A tryptophan sits on a helix of the target, a bacterial DUF892 family protein, amid a mix of greasy and polar side chains. A helical minibinder of 91 residues is modelled against this surface. Nothing here is measured in a lab: the structures are computed, and each effect is judged by how a prediction model rates the interface.

Target sequence: MHDRHREHGPEKSAEAVSGIVKLRKMAEHWISHNEEHARAYRLWASRAREAGCEEPGEILEEIASEIAEQNERFMKIIHIIDSADRAD

Starting binder: SEASERRDRILARAVALLLDTLVETAALTGDEEEALGMVQEFQRELDASGDDSPMMRQIRRSTRSAIRRLRVLVREARRASGDSGGAAASQ

The two are predicted to dock like this:
């Protein structure tokens, strides 16, 4: 009753690696999603300045900068995960 | 093995940092409900694995903490929009 795939190791071993791959895909998805948000905040900041709303414009720019910092953290976390996998 | 244990600690820490970053970013972008759903799905996968290793216990704890934080943020976002009872209730 054995599956006759390739002479690969247990499927559970592949599923554990798949879980980490899914987590990394989540992080990459959020990076892309956050870049869209940061872009939108910068556009809104520009529009606020054009309307003479200086303080809202500054706040929107600060939010965009905070999102960019969080994306740098996501990228560092992905590098940590990649380094741990590569060590094996 | 020691190499495997060190790898597991690094991965558990990376997951904790990722979840913290996700919660903070979701609050900035207003995506708290979407983030909550994704983290709850991740929790279901962790529970379905049946893995009781120290790494998995740490990851489940971090995931539970992130869900609690996201639920608070969702509730606060709804209060700010006036969803739960309206101004008449506060009057």

Each design changes the current lead, initially the starting binder, and is compared with it.

## Design 1: position 14

Is there any binding benefit from A14L?

Prediction: None, it is a liability. Ala14, on the binder's first helix, rests against the target's Ile81. With leucine, the model cannot place the binder reliably, perhaps because the gap is too narrow for it.

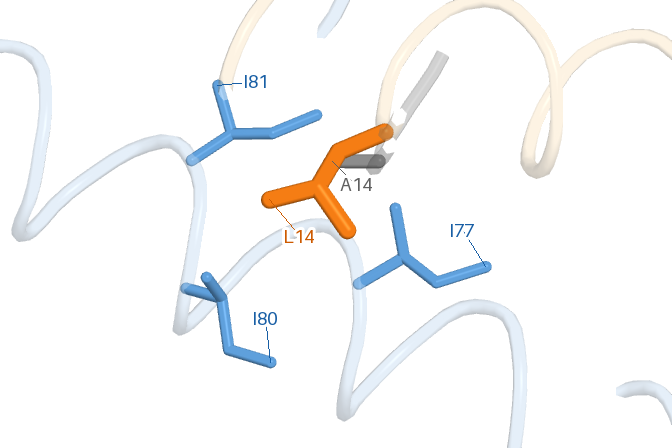
A14L near target Ile77, Ile80 and Ile81, with the old side chain gray, the new one orange and target residues blue. These views use one predicted model apiece and draw its polar contacts as dashes; only those that persist from model to model count as bonds in the text.

## Design 2: position 7

Could you say whether R7H favors binding?

Prediction: It is neutral. Early in the first helix, Arg7 forms a salt bridge with target Asp85, whereas histidine leans on target Ala84. The bridge appears dispensable, but the lead keeps arginine.

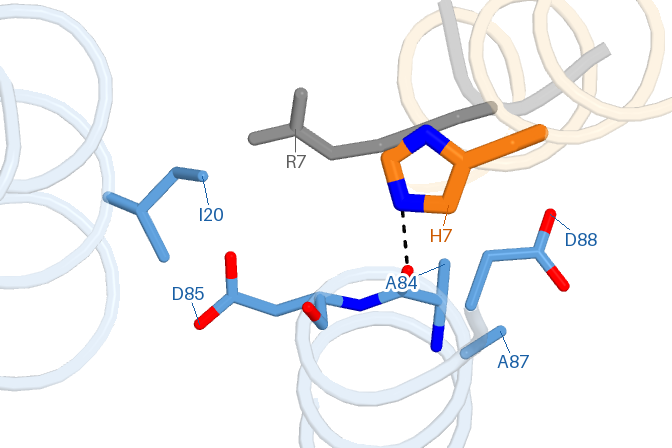
R7H near target Ala84 and Asp85.

## Design 3: position 14

Should A14W be avoided?

Prediction: Yes, binding drops. Tryptophan meets target Ile77 and Ile80 instead of Ile81, while binder Leu17 loses target Ile77 and binder Leu18 loses target Ala27. As with leucine, the bulk probably prevents the helix from settling closely.

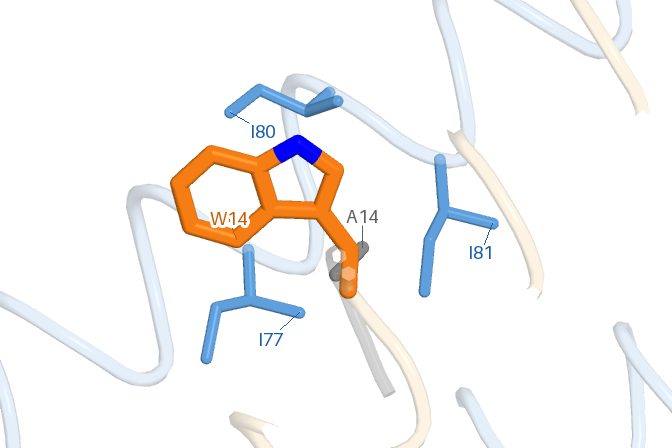
A14W near target Ile77, Ile80 and Ile81.

## Design 4: position 25

Does T25Y offer any binding benefit?

Prediction: No, it does harm. Thr25, late in the first helix, lies against target Asn34. Tyrosine leaves the binder without a dependable placement, suggesting that its ring does not fit.

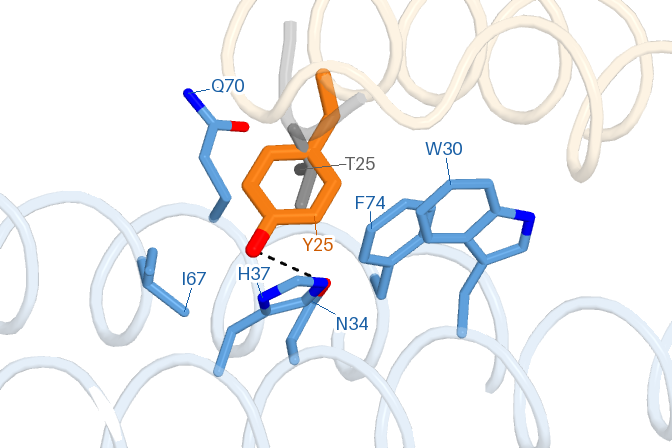
T25Y near target Trp30, Asn34 and Gln70.

## Design 5: position 7

Is R7Y a favorable change?

Prediction: No, unfavorable. Tyrosine removes the charge that pairs with target Asp85, and no trustworthy complex emerges. Histidine gives up that bridge harmlessly, so the larger ring is the likelier problem.

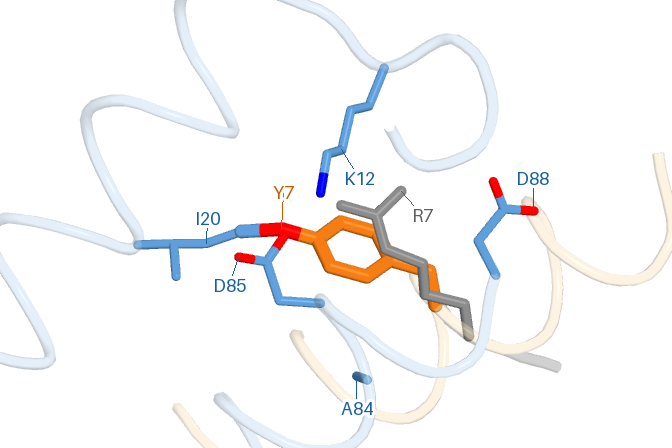
R7Y near target Ala84, Asp85 and Asp88.

## Design 6: position 7

Should R7E be avoided?

Prediction: Not necessarily; it is neutral. Glutamate loses the bridge to target Asp85 and only grazes target Ala84. Elsewhere, target Arg73 gains a salt bridge from binder Asp20 and a hydrogen bond from binder Thr21, which may compensate. The lead is unchanged.

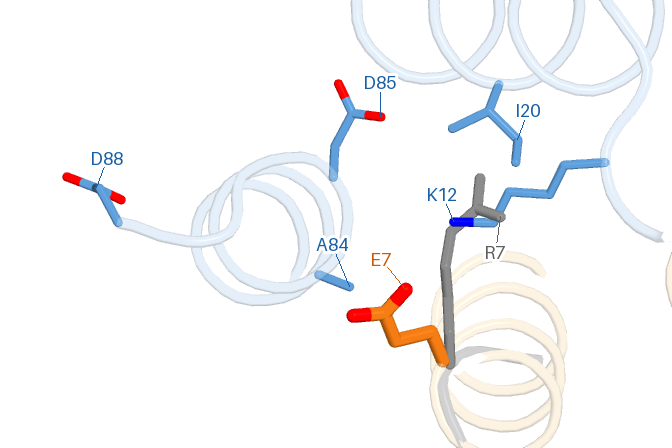
R7E near target Ala84, Asp85 and Asp88.

## Design 7: position 15

Any binding benefit from V15I?

Prediction: None, it is a setback. Val15, midway along the first helix, touches target Leu23. Isoleucine also reaches target Ile81, and binder Glu34 picks up target Trp30. The added contacts do not explain the loss, though the longer side chain may hold the helices apart.

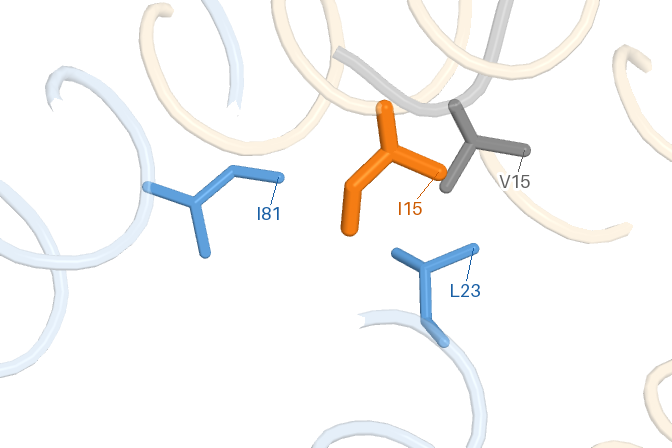
V15I near target Leu23 and Ile81.

## Design 8: positions 28 and 29

Could you say whether L28M+T29Q is favorable?

Prediction: It is neither favorable nor harmful. At the end of the first helix, methionine keeps leucine's contacts with target Glu66 and Ile67, but the backbone hydrogen bond to target Tyr41 disappears. Glutamine keeps threonine's contacts with target His37 and Ile67 and adds a hydrogen bond to His37. Binder Thr21 also bonds to target Arg73. Gains and losses may cancel, and neither change is kept.

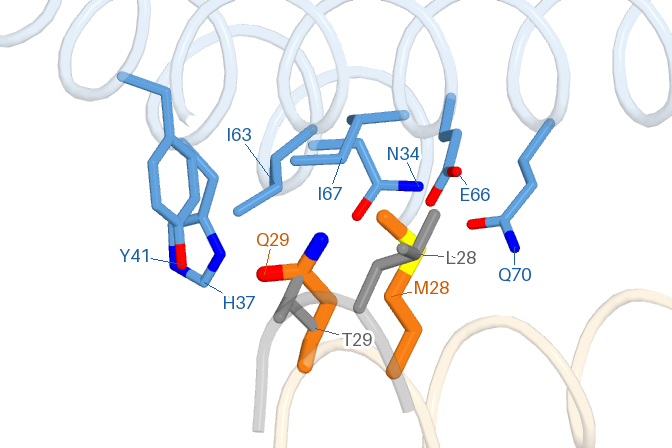
L28M+T29Q near target His37, Tyr41, Glu66 and Ile67.

## Design 9: position 18

Should L18M be avoided?

Prediction: Not necessarily; little changes. Leu18, on the first helix, nestles among target Leu23, Ala27, Phe74 and Ile77. Methionine, also greasy and similar in size, touches the same residues. Leucine stays.

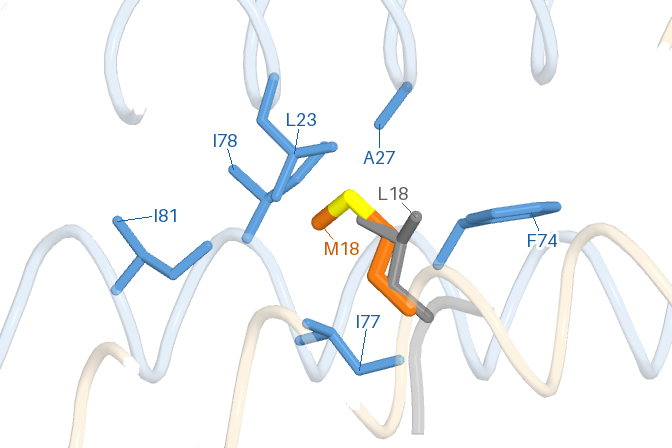
L18M near target Leu23, Ala27, Phe74 and Ile77.

## Design 10: position 42

Is there any binding benefit from F42Y?

Prediction: Yes, a clear benefit. Phe42, on the second helix, contacts target Leu23. Tyrosine retains that, adds target Gly19, Lys22 and Met26, and hydrogen-bonds to the Gly19 backbone. Glycine leaves its backbone accessible, which probably lets the hydroxyl anchor the ring. This becomes the current lead.

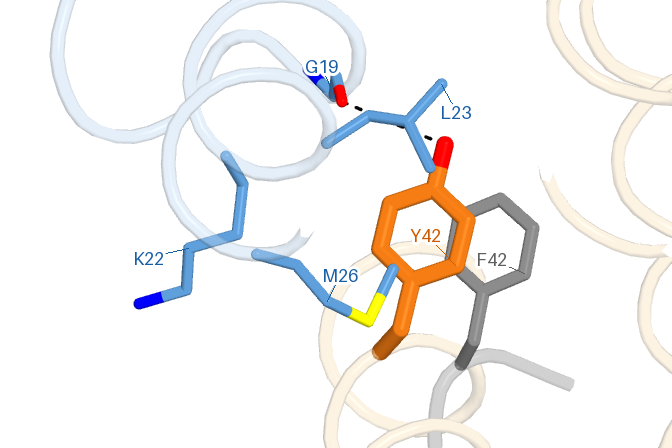
F42Y near target Gly19, Lys22, Leu23 and Met26.

## Design 11: positions 25 and 28

Is T25I+L28I favorable for binding?

Prediction: No, strongly unfavorable. In the current lead, Thr25 lies against target Gln70 and Phe74, and Leu28 against target Glu66 and Ile67. With both isoleucines, the model finds no convincing arrangement. Lost polarity at 25 or branching near the backbone at 28 could be responsible; the pair cannot separate them.

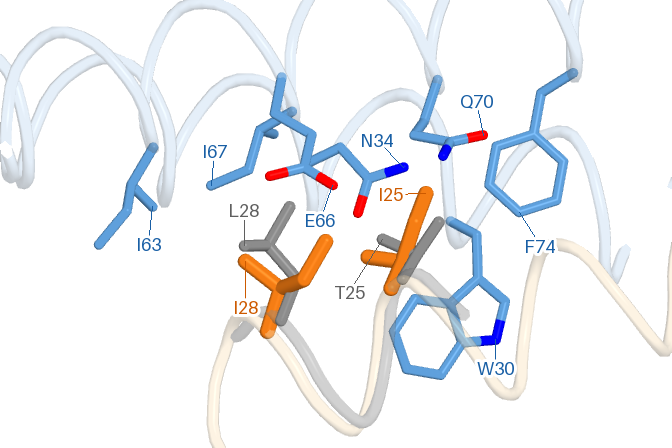
T25I+L28I near target Glu66, Ile67, Gln70 and Phe74.

## Design 12: position 71

Should R71E be avoided?

Prediction: Not necessarily; it is neutral. Neither arginine nor glutamate at this third-helix position makes lasting contact with the target, which may be why reversing the charge matters little. Binder Met56 gains target Ala16, but the lead stands.

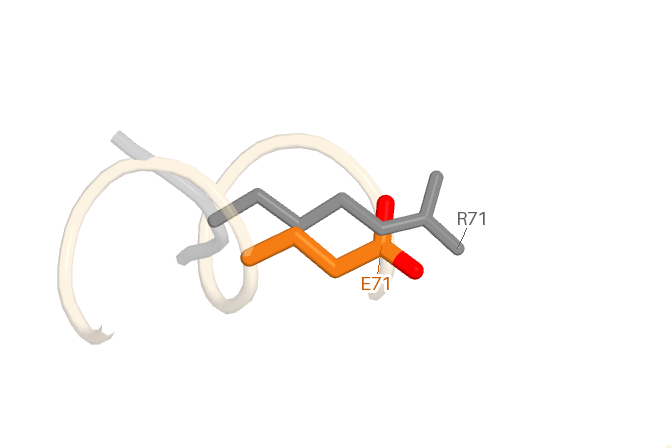
R71E, with no target residue near enough to draw.

## Design 13: position 15

Does V15A bring any binding benefit?

Prediction: Yes, a large one. Valine presses on target Leu23, whereas alanine only brushes it. Together with the isoleucine result, this suggests that less bulk lets the surrounding interface seat better. The design becomes the current lead, carrying F42Y+V15A.

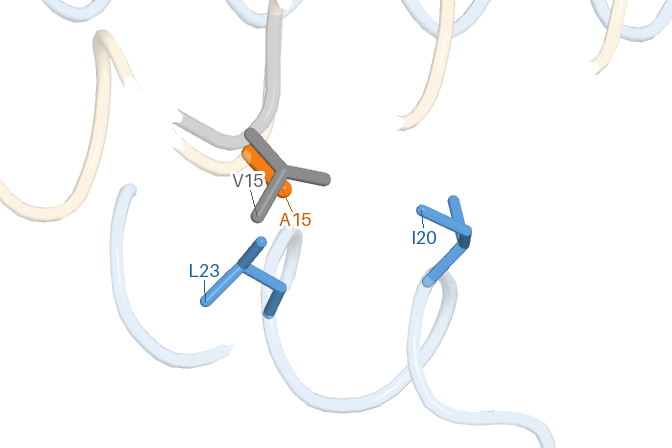
V15A near target Ile20 and Leu23.

## Design 14: position 17

Could you say whether L17Y favors binding?

Prediction: It makes no real difference. Tyrosine, like leucine, lies against target Ile77 from the first helix, so there seems to be room for a ring. Binder Ala14 loses target Ile81 and binder Leu22 loses target Met26, without evident cost. Leucine is retained.

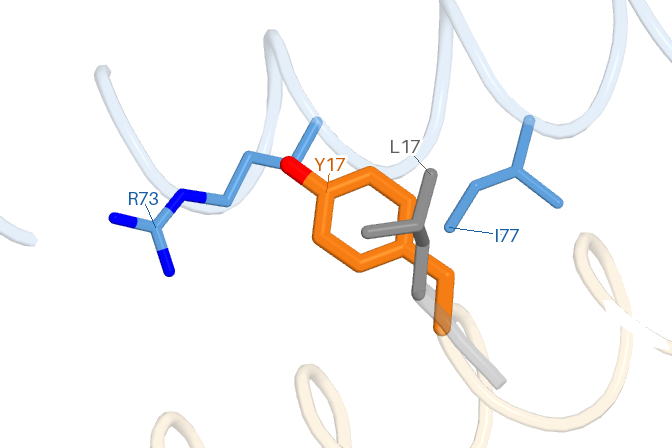
L17Y near target Arg73 and Ile77.

## Design 15: position 25

Should T25Q be avoided?

Prediction: Yes, binding drops sharply. In this lead, Thr25 hydrogen-bonds to target Gln70. Glutamine bonds to target Asn34 instead and presses against Trp30, Asn34 and Gln70. These contacts look reasonable, so crowding is only an inference, though it also fits the tyrosine and isoleucine designs.

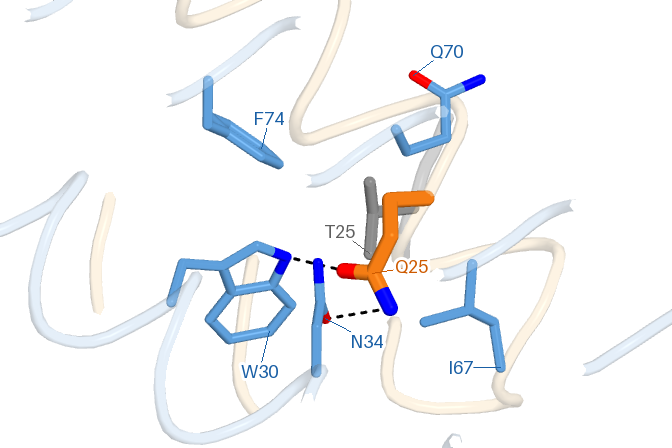
T25Q near target Trp30, Asn34 and Gln70.

## Design 16: position 3

Any binding benefit from A3K?

Prediction: No benefit, no harm. Ala3, at the start of the first helix, scarcely reaches target Asp88. Lysine touches it without forming a salt bridge, while binder Leu11 loses target Ile20. The target's loop end may be too mobile to offer much grip, and the change is dropped.

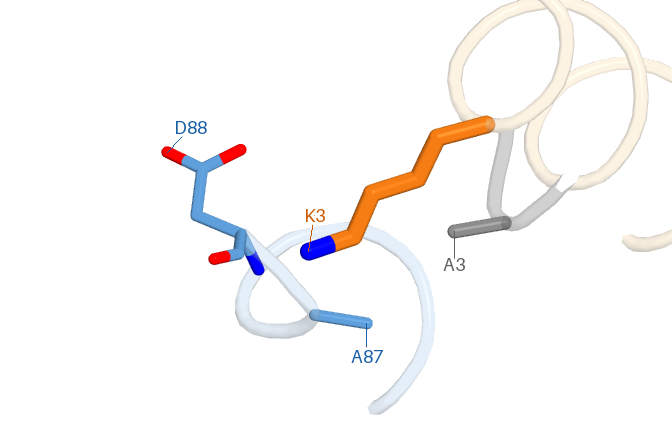
A3K near target Ala87 and Asp88.

## Design 17: positions 25 and 59

Is T25S+I59L a favorable change?

Prediction: Yes, favorable. Serine trades threonine's hydrogen bond to target Gln70 for bonds to target Trp30 and Asn34, while lying against Gln70 and Phe74. On the third helix, Leu59 keeps isoleucine's contact with target Ile20 and adds Ala16, and binder Met56 gains target Glu15. Binder Arg7 loses its bridge to target Asp85, and binder Leu22 and Glu45 lose packing against target Met26 and Lys22, respectively.

A smaller polar group and a reshaped greasy one could each improve the fit, so neither gets sole credit. Both enter the current lead.

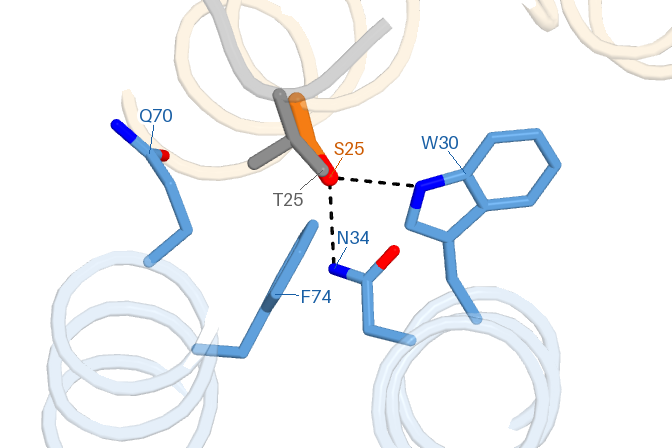
T25S near target Trp30, Asn34, Gln70 and Phe74.

## Design 18: position 15

Should A15F be avoided?

Prediction: Yes, binding weakens. Alanine skims target Ile20 and Leu23; phenylalanine presses on both and on target Ile81. Binder Leu22 and Glu45 regain their lost packing, but binder Leu11, Met55 and Met56 lose target Ile20, Ala16 and Glu15, respectively. The ring seems to wedge that part of the interface open, so alanine stays.

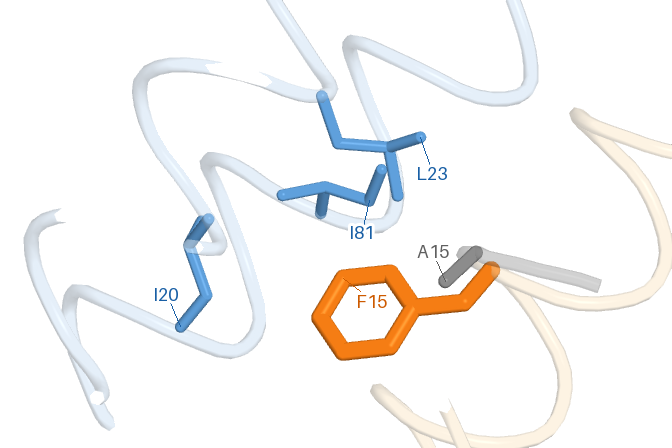
A15F near target Ile20, Leu23 and Ile81.

## What this target wants

The best design overall is design 17, carrying V15A+T25S+F42Y+I59L. It is predicted to bind far better than the starting binder, with a confidently modelled interface.

Final binder: SEASERRDRILARAAALLLDTLVESAALTGDEEEALGMVQEYQRELDASGDDSPMMRQLRRSTRSAIRRLRVLVREARRASGDSGGAAASQ

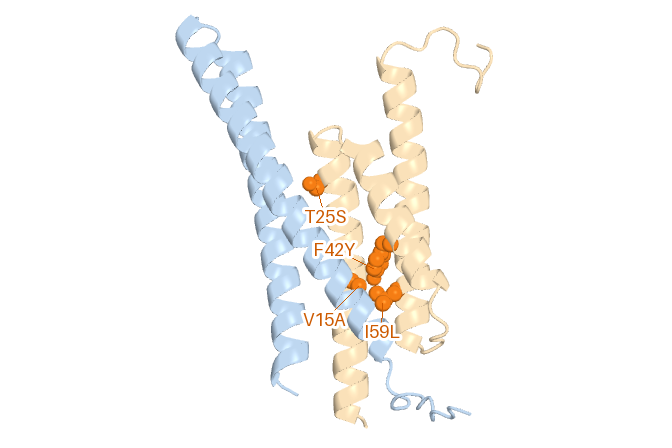
The final complex, with the target pale blue, the binder pale orange and side chains that differ from the start as orange spheres.

The predictions favor a greasy first-helix face: binder Leu11, Leu17, Leu18 and Leu22 cover target Ile20, Leu23, Trp30, Phe74, Ile77 and Ile81. Methionine is tolerated at 18 and tyrosine at 17. Between these larger side chains, the binder does best with alanine at 14 and 15 and a small polar residue at 25, where serine fares well alongside Leu59.

On the binder's second helix, the predictions favor Tyr42, with its hydrogen bond to the target's Gly19 backbone. On the third, Met55, Met56 and Leu59 cover the area around target Ala16. Other modelled contacts, never changed in these designs, include binder Met38 against target Trp30, salt bridges from binder Glu24 and Glu45 to target Arg73 and Lys22, and hydrogen bonds from binder Asp31 to target His33 and His37.

The charge changes tried at binder positions 3, 7 and 71 bring no predicted gain. The predictions argue against tyrosine at 7 and, above all, against extra bulk at 14, 15 and 25, even when it adds contacts.